Target, a phosphohydrolase from Flavobacteriaceae: MEKLNYTNNSIRTYTGKVFDLAILDPDSIDIEDIAHGLAYAPRFAGQLERFYSVAQHSYFAFMNASPENKLAALLHDASEAYIGDMPSPFKKMMPDYRKIEENLMKAIVNKFGLSWPLPEEVKEVDRYMFQIEWNGLVMGLLPMHSWSPQVAKSMFLEAFHSCKIKTRSNG
Starting minibinder, the first parent: MKEKLKKRIEKRDKNAYESSVELVKSIIDKYEENGGDEMTEEEAIEFISNIVDSFLLILLQDEIELSQ

Modelled complex:
Amino acid sequence: MEKLNYTNNSIRTYTGKVFDLAILDPDSIDIEDIAHGLAYAPRFAGQLERFYSVAQHSYFAFMNASPENKLAALLHDASEAYIGDMPSPFKKMMPDYRKIEENLMKAIVNKFGLSWPLPEEVKEVDRYMFQIEWNGLVMGLLPMHSWSPQVAKSMFLEAFHSCKIKTRSNG
Amino acid sequence: MKEKLKKRIEKRDKNAYESSVELVKSIIDKYEENGGDEMTEEEAIEFISNIVDSFLLILLQDEIELSQ
């Protein structure tokens, strides 16, 4: 792979970075790229009648987490900004994909001052969010609205910055 | 157990309430600071409305869980 050519492991991100999945350079990870990528990433493989983003899902996870775990909850699907939202049954068939996802998540959480693995509360919140999404977006039992990508991105970024109000270190 | 479920719901409701308050405070601070350069009144209202709608949705889901 040559520096003058696009590598087999690289993508160009929204902010114009060359992001290499094999290197995982912390300087190539940017919260603006994460927010944008998640805002345009559909949940449920895009099979709902309306668009519902990973960013909106992440915002709800943030809302439900305890104060100490809000940033972890917000970022728990951040790798999907780069590699997409793969349904769990498909990931089980692809162990290499799961390893890539894990390594990417480690890099992201380390950049933002979090530890891997994420706290157990994050899994609990994620399971709860599935119930809301199922009842609201599939069963019509809750008056749930799906946000546009622009709104979802803005809400995600405000949640992220609220976690950083008192500290300016680590992003 | 119903008691464990009630305690989990109470914690989630408290977390969601506190998150909503902190986000609203953050939005108000941004609107009032920097001469409005970072946020217009219409943007602030939209943010706060979305925060409130999200919190109300969580409360509605919790009522469904308690009724089961």

All structures and binding outcomes described here were computed, not measured at the bench.

The first mutant carried Ser54→Tyr and Glu65→Val, both in the binder's second helix. In the parent, Ser54 rested on the target's Phe60, and Glu65 lay loosely near Tyr128 and Gln131. Ser54→Tyr with Glu65→Val / the target: unfavorable, by prediction, so the parent stayed. Tyr54 reached Phe60, Met63 and Met129 and hydrogen-bonded to Asn64, while Val65 held no steady contact. Binder Leu57 lost Phe60 and Ile64 lost Leu142, perhaps because the bulkier Tyr crowded its neighbors.

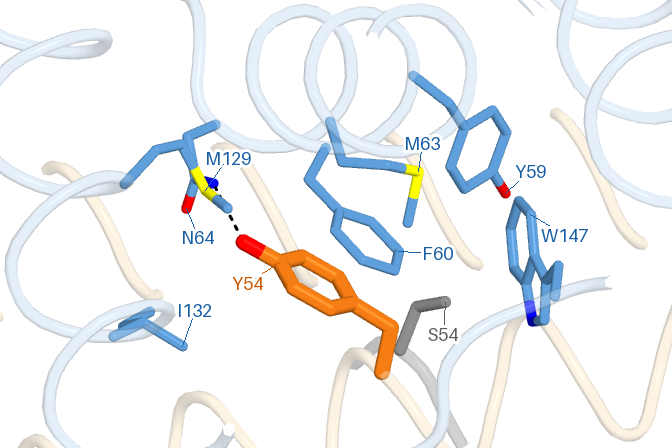
Close-up of Ser54→Tyr, with the old side chain in gray, the new one in orange and target residues in blue, including Phe60, Met63, Asn64 and Met129. Only one of the repeated predictions is pictured each time, with dashes for its possible hydrogen bonds; the text counts only contacts that most of the models share.

The next mutant combined Leu23→Ile in the first helix with Leu60→Lys and Asp62→Tyr in the second. Leu23 had lain against target Tyr59 and Phe62, Leu60 against Pro143, and Asp62 had hydrogen-bonded to Tyr128. Compared with the parent, the three swaps produced much looser predicted binding and were dropped. The model did not settle on a reliable placement, so no new contacts could be read and the cause stayed open.

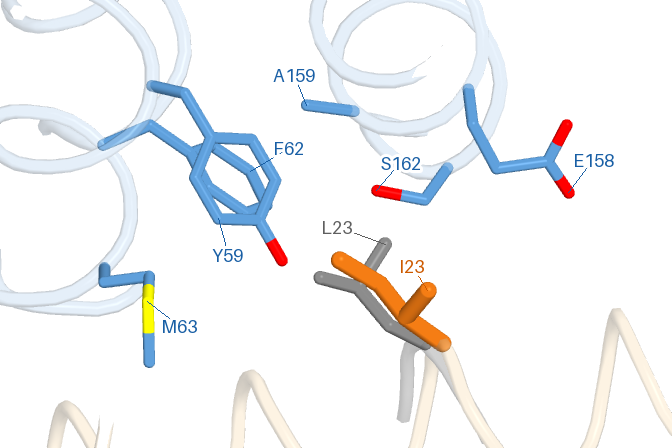
Close-up of Leu23→Ile beside target residues including Tyr59, Phe62 and Glu158.

Another mutant joined Ala16→Glu and Glu18→Gln, both in the first helix, to Asp62→Tyr. Ala16 had paired backbone to backbone with target Met63, Glu18 had sat loosely near Pro67, and Asp62 had hydrogen-bonded to Tyr128. Predicted binding call: greatly weakened relative to the parent, which was kept. Again no dependable pose emerged. One possible reason is that Glu16 was too large where the helix backbone ran close to the target.

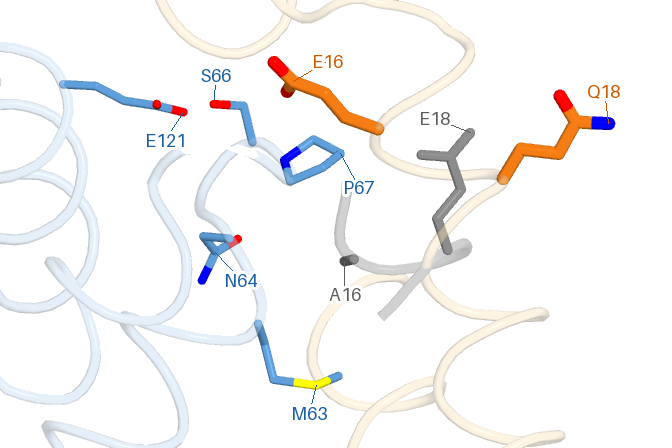
Close-up of Ala16→Glu and Glu18→Gln, laid onto the earlier design's pose, near target Met63, Asn64 and Pro67.

Phe47→Lys and Leu60→Ser, both in the second helix, were then tried together. Phe47 had lain against target Ser154, Met155 and Glu158, and Leu60 against Pro143. Honestly, the double mutant looked like an improvement in the predictions, and both swaps were carried into the new parent. Lys47 kept Met155, hydrogen-bonded to Ser154 and formed a salt bridge with Glu158; Ser60 touched Leu142 only lightly. The likely benefit at position 47 was a positive charge facing an acidic residue, though the two swaps were not separated.

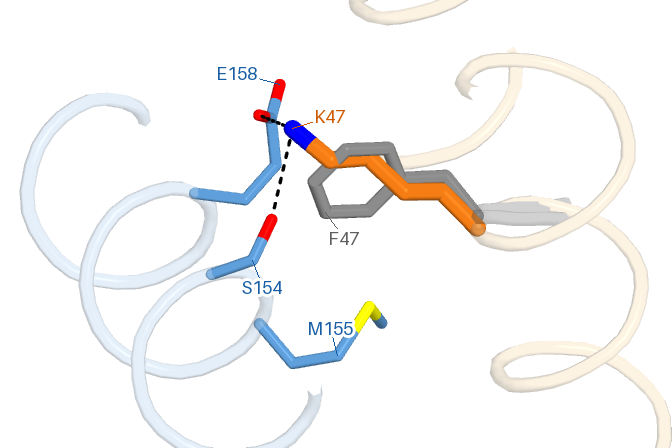
Close-up of Phe47→Lys with target Ser154, Met155 and Glu158.

From this parent, Ser54→Asp was paired with Asp62→Asn. Ser54 now rested on target Phe60 and Met63, and Asp62 lay loosely near Tyr128. Ser54→Asp with Asp62→Asn / the target: strongly unfavorable, by prediction, and neither swap was kept. Asp54 sat against Tyr59, Phe60 and Trp147, and Asn62 hydrogen-bonded to Tyr128. A negative charge among aromatic rings probably suited the site poorly; the new hydrogen bond did not rescue the mutant.

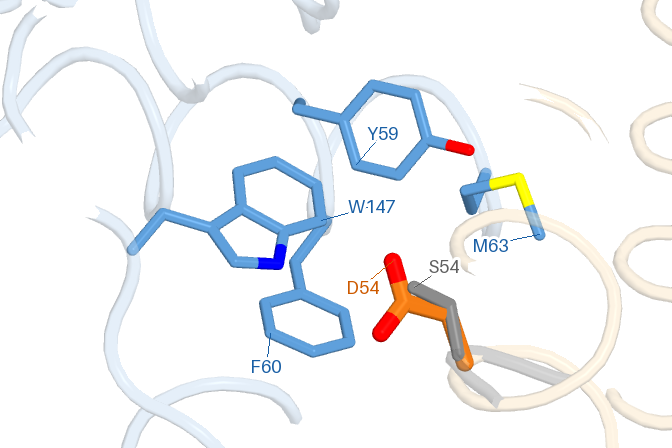
Close-up of Ser54→Asp near target Tyr59, Phe60, Met63 and Trp147.

A triple mutant brought Ile27→Arg in the first helix and Asn50→Phe and Phe55→Trp in the second. Ile27 had touched target Glu158, Asn50 had lain on Trp147 and Met155, and Phe55 had only grazed Met63. These swaps, compared with the parent, produced much looser predicted binding, and the parent stood. Yet Arg27 formed a salt bridge with Glu158, Phe50 added Val151 to its contacts, and Trp55 still grazed Met63. The contacts do not explain the loss.

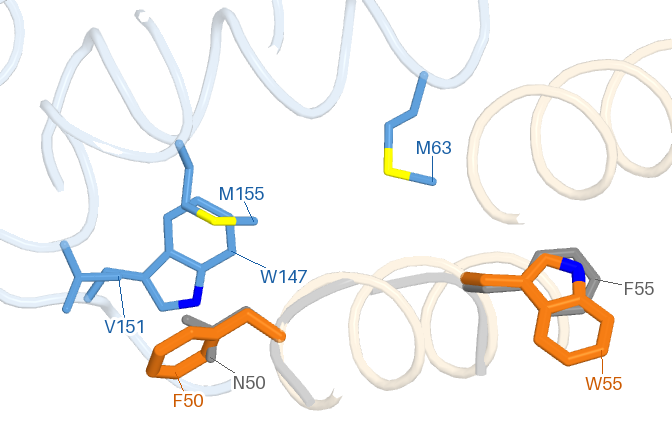
Close-up of Asn50→Phe and Phe55→Trp near target Met63, Trp147, Val151 and Met155.

Arg12→Gln, Ile27→Val and Phe55→Arg came next. Arg12, in the first helix, had lain against target Tyr128; Ile27 had touched Glu158, and Phe55 had grazed Met63. Predicted binding call: weakened relative to the parent, which remained in place. All three new residues held the same target neighbors as before, and binder Asp62 gained a hydrogen bond to Tyr128. Loss of the positive charge at position 12 may have mattered, but the contacts alone do not show it.

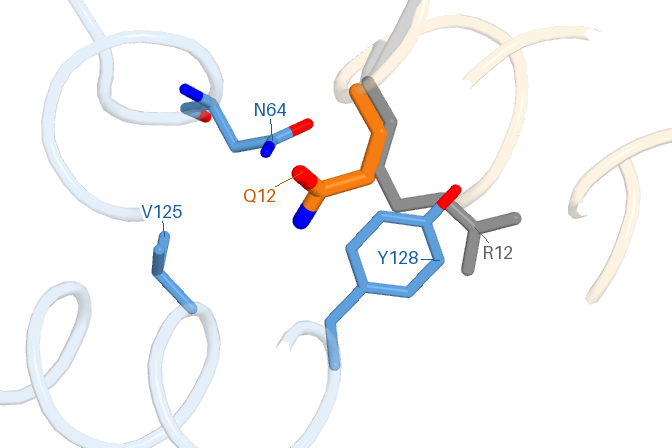
Close-up of Arg12→Gln with target Asn64, Val125 and Tyr128.

In the following mutant, Lys11→Leu in the first helix accompanied Glu65→Gln in the second. Lys11 had hovered near target Ser66, Glu121 and Glu124, and Glu65 near Tyr128 and Gln131. Honestly, this mutant looked like a step backward in the predictions, and it was set aside. Leu11 had no steady contact, while Gln65 kept the same loose neighbors. Replacing a positive residue near two acidic ones with a nonpolar one plausibly contributed.

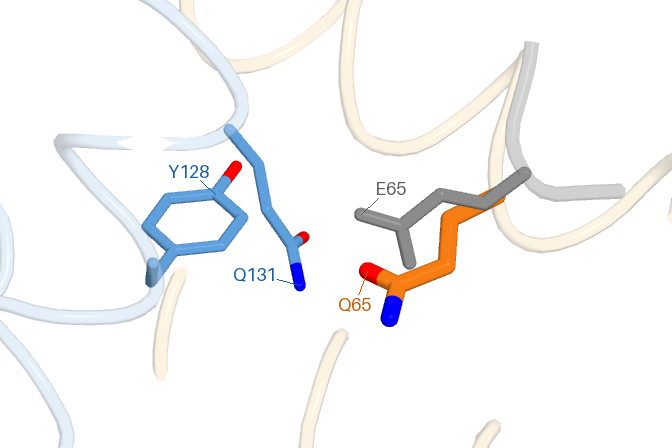
Close-up of Glu65→Gln with target Tyr128 and Gln131.

Three first-helix swaps followed: Lys11→His, Arg12→Val and Ser19→Leu. Lys11 had been near target Ser66, Glu121 and Glu124, and Arg12 on Tyr128. Ser19 had touched Met63, with hydrogen bonds to that residue's backbone and to Lys70. Lys11→His, Arg12→Val and Ser19→Leu / the target: strongly unfavorable, by prediction; the parent stayed. Leu19 covered Phe62, Met63 and Lys70, but His11 kept only a light touch on Ser66 and Val12 one on Asn64. Binder Asn15 lost its hydrogen bond to the backbone of Asn64, perhaps because the larger Leu shifted the helix.

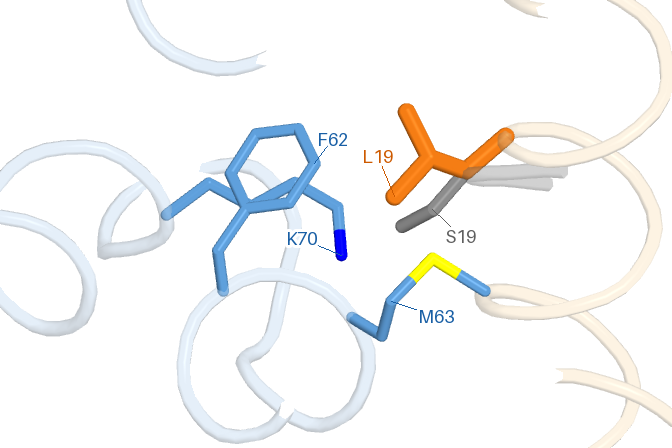
Close-up of Ser19→Leu with target Phe62, Met63 and Lys70.

Leu23→Phe, Ile58→Arg and Glu65→Gln were combined next. Leu23 had lain on target Tyr59, Phe62 and Glu158; Ile58, in the second helix, had sat lightly among Met63, Asn64, Tyr128 and Ile132; Glu65 had been near Tyr128 and Gln131. Compared with the parent, the trio produced much looser predicted binding and was rejected. Phe23 spread further, onto Met63, Ala159 and Ser162, and Arg58 lay on Tyr128 and hydrogen-bonded to Asn64. Gln65 changed little. Binder Arg12 lost Tyr128 and Asn15 lost Asn64; a charged residue in place of Ile58 may have disturbed a largely nonpolar patch.

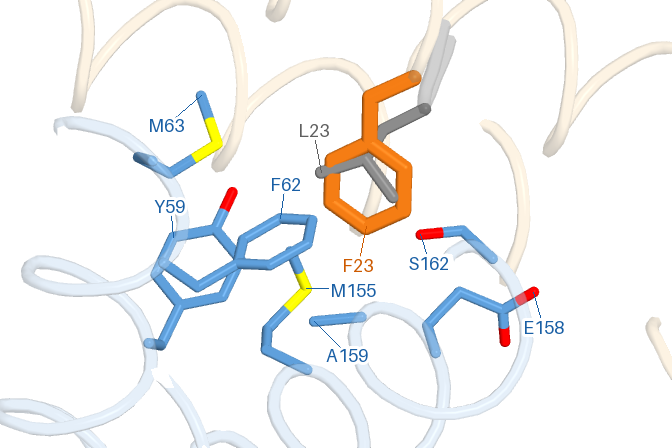
Close-up of Leu23→Phe near target Tyr59, Phe62, Met63, Glu158, Ala159 and Ser162.

The next mutant held Ala16→Asp, Ser19→Leu and Glu46→Asp. Ala16 had made its backbone pairing with target Met63, Ser19 had contacted Met63 and Lys70, and Glu46, in the second helix, had brushed Val151. Predicted binding call: greatly weakened relative to the parent, which was retained. Asp16 gained a salt bridge with Lys70 but lost the backbone pairing, Leu19 covered Phe62 and Lys70, and Asp46 still brushed Val151. Binder Asn15 again lost its hold on Asn64, and also Ala65, consistent with crowding by larger side chains.

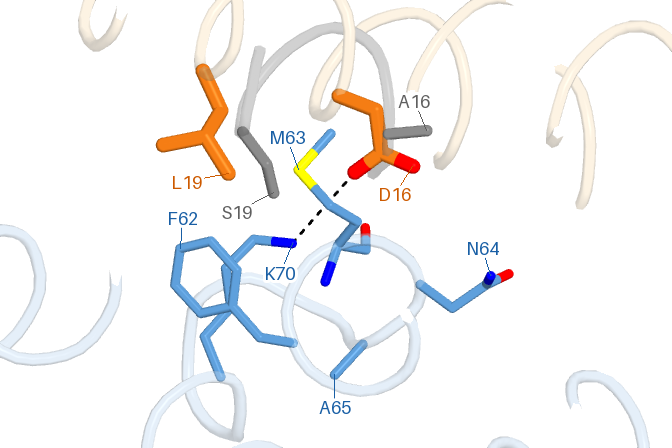
Close-up of Ser19→Leu and Ala16→Asp near target Phe62, Met63, Asn64, Ala65 and Lys70.

Glu46→Asp then appeared with Ile51→Asn, also in the second helix. Glu46 had brushed target Val151, and Ile51 had lain on Met155. Honestly, the mutant looked like a step backward by prediction, and the parent was unchanged. Asp46 lost its light contact, while Asn51 exchanged Met155 for a hydrogen bond to Tyr59. The polar side chain probably repaid too little for the nonpolar contact it gave up.

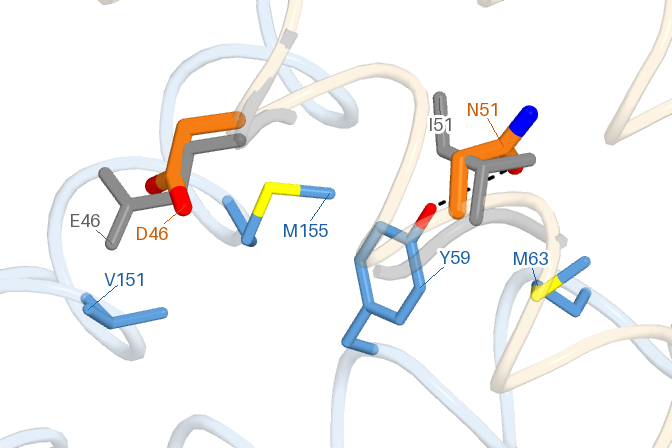
Close-up of Ile51→Asn and Glu46→Asp near target Tyr59, Met63, Val151 and Met155.

Ile51→Tyr was tested with Phe55→Gln. Ile51 had lain on target Met155, and Phe55 had grazed Met63. Ile51→Tyr with Phe55→Gln / the target: strongly unfavorable, by prediction, and the parent stood. Both new residues sat on Met63, and Met155 was lost from position 51. Binder Leu5 and Arg8 moved onto Tyr128 as Arg12 left it, and Asn15 lost Asn64, so the bulk of Tyr51 may have displaced the first helix.

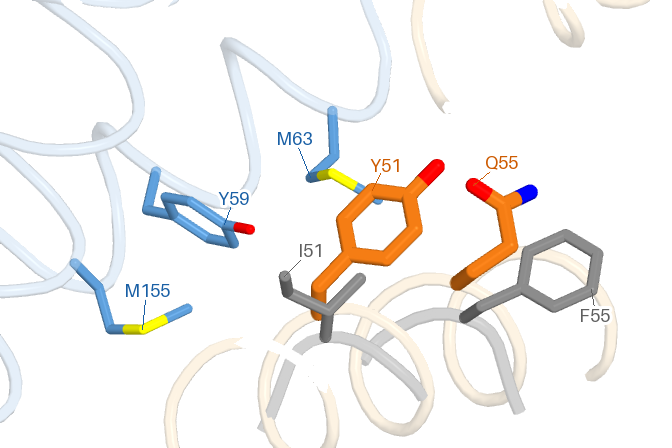
Close-up of Ile51→Tyr and Phe55→Gln with target Tyr59, Met63 and Met155.

Two first-helix swaps, Ser19→Ala and Ile27→Val, were then made together. Ser19 had touched target Met63 and hydrogen-bonded to its backbone and to Lys70; Ile27 had lain on Glu158. Compared with the parent, the pair produced roughly equivalent predicted binding, and the parent was kept. Ala19 rested on Phe62 and Met63 without the hydrogen bonds, and Val27 stayed on Glu158. Small nonpolar contacts may have offset the lost polar ones.

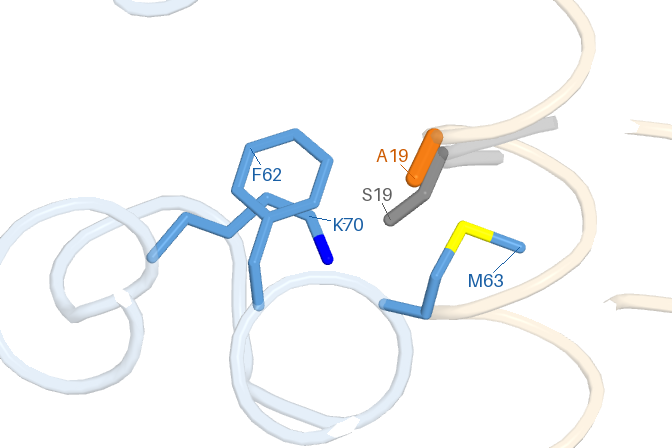
Close-up of Ser19→Ala with target Phe62, Met63 and Lys70.

Arg12→Asn, Ala16→Gly and Lys47→Leu formed another triple mutant. Arg12 had lain on target Tyr128 and Ala16 had paired with the backbone of Met63. Lys47 had touched Met155, hydrogen-bonded to Ser154 and bridged to Glu158. Predicted binding call: greatly weakened relative to the parent, which was kept. No trustworthy pose was obtained. Leu47 could not form a salt bridge with Glu158, a plausible part of the loss.

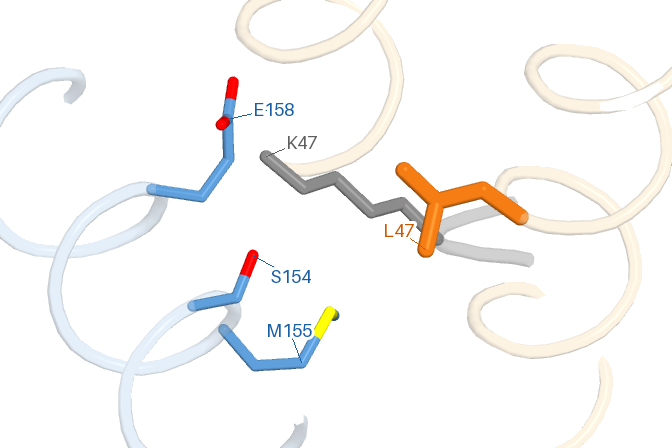
Close-up of Lys47→Leu, laid onto the earlier design's pose, with target Ser154, Met155 and Glu158.

Ile51→Val, Ser54→Trp and Glu65→Leu, all in the second helix, followed. Ile51 had lain on target Met155, Ser54 on Phe60 and Met63, and Glu65 near Tyr128 and Gln131. Honestly, the mutant looked like a step backward in the predictions, and none of its swaps was kept. Trp54 covered Phe60, Met63, Asn64, Met129 and Ile132, but Val51 and Leu65 made only slight contacts. Binder Ala16 lost its backbone pairing, Leu23 lost Phe62 and Leu57 lost Phe60, which suggests that the large Trp crowded the interface.

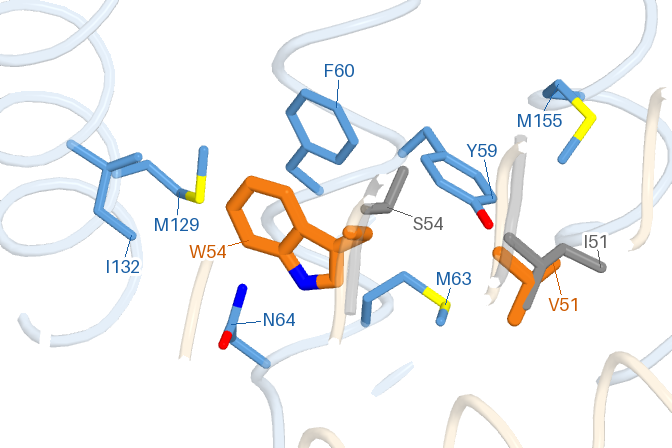
Close-up of Ser54→Trp and Ile51→Val near target Phe60, Met63, Asn64, Met129, Ile132 and Met155.

Arg12→Asn and Ala16→Gly were next tried without a change at position 47. As before, Arg12 had lain on target Tyr128 and Ala16 had paired with the backbone of Met63. Arg12→Asn with Ala16→Gly / the target: unfavorable, by prediction, so the parent remained. Gly16 preserved the backbone pairing, but Asn12 moved from Tyr128 to Asn64, probably because it was shorter. The loss was smaller than with Lys47→Leu added, which suggests that Leu47 carried a further cost.

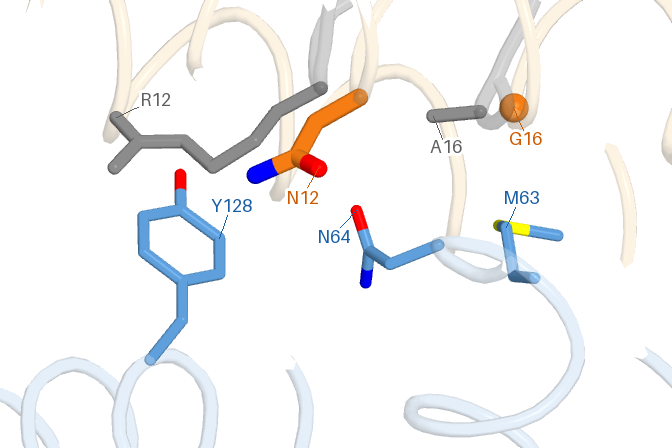
Close-up of Arg12→Asn and Ala16→Gly with target Met63, Asn64 and Tyr128.

Lys30→Arg in the first helix was joined to Leu57→Val and Ile64→Leu in the second. Lys30 had bridged to target Glu158; Leu57 had lain on Phe60, Ile132, Leu142, Pro143 and Met144; Ile64 had covered Leu141 and Leu142. Compared with the parent, the three swaps produced tighter predicted binding, and all were carried forward. Arg30 kept the salt bridge, Val57 gave up only Ile132, and Leu64 rested on Asn135 and Leu141. Charge and nonpolar character were conserved, but the contacts do not show which swap helped.

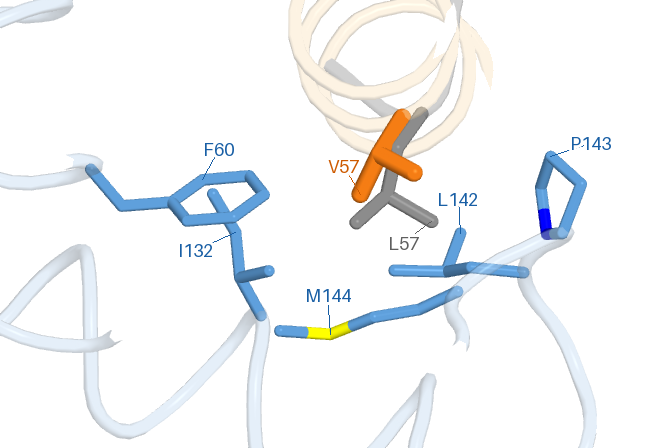
Close-up of Leu57→Val with target Phe60, Ile132, Leu142, Pro143 and Met144.

The last parent was the best design overall, predicted to bind far better than the starting one. It carried Lys30→Arg, Phe47→Lys, Leu57→Val, Leu60→Ser and Ile64→Leu.

Final design: MKEKLKKRIEKRDKNAYESSVELVKSIIDRYEENGGDEMTEEEAIEKISNIVDSFLVILSQDELELSQ

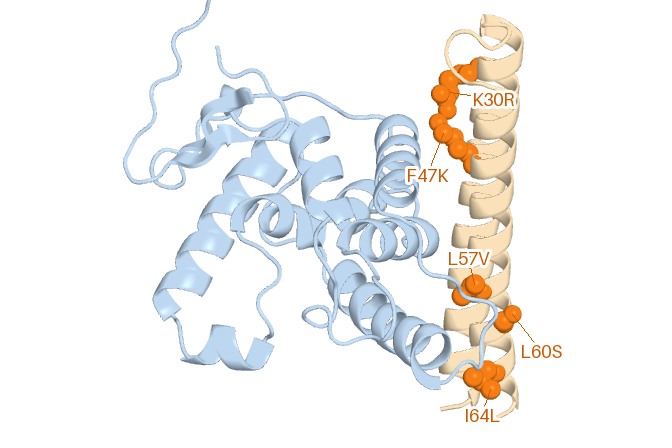
The whole final complex, with the target in pale blue, the binder in pale orange and the side chains that differ from the start as orange spheres.

The predictions favored a binder that met target Glu158 with positive charge, from Arg30 and Lys47. Lys47 had the clearest support, since Leu47 appeared to add to a loss. Arg12, against Tyr128, was worth keeping: Gln, Val and Asn all came in weaker mutants, though never alone.

Nonpolar, moderately sized side chains suited positions 23, 51, 57, 58 and 64, which face a patch including Phe60, Met63, Leu142 and Met155. Val57 and Leu64 were accepted together, whereas Asn, Tyr and Val at position 51 all accompanied losses. Small residues were favored at 16, 19 and 54. Ala19 was tolerated alongside Val27, so the hydrogen bonds of Ser19 seemed dispensable, but Leu19 appeared only in much weaker mutants. At 54, Tyr, Trp and Asp all came with losses, even where they touched more of the target.

Asp62, beside Tyr128, was best left alone, since both Tyr and Asn there accompanied large losses. What to avoid, on these predictions, was bulk where the helices sit close to the target, charge within the nonpolar patch, and the assumption that more contacts mean tighter binding. Most swaps were tested in groups, so these preferences remain provisional.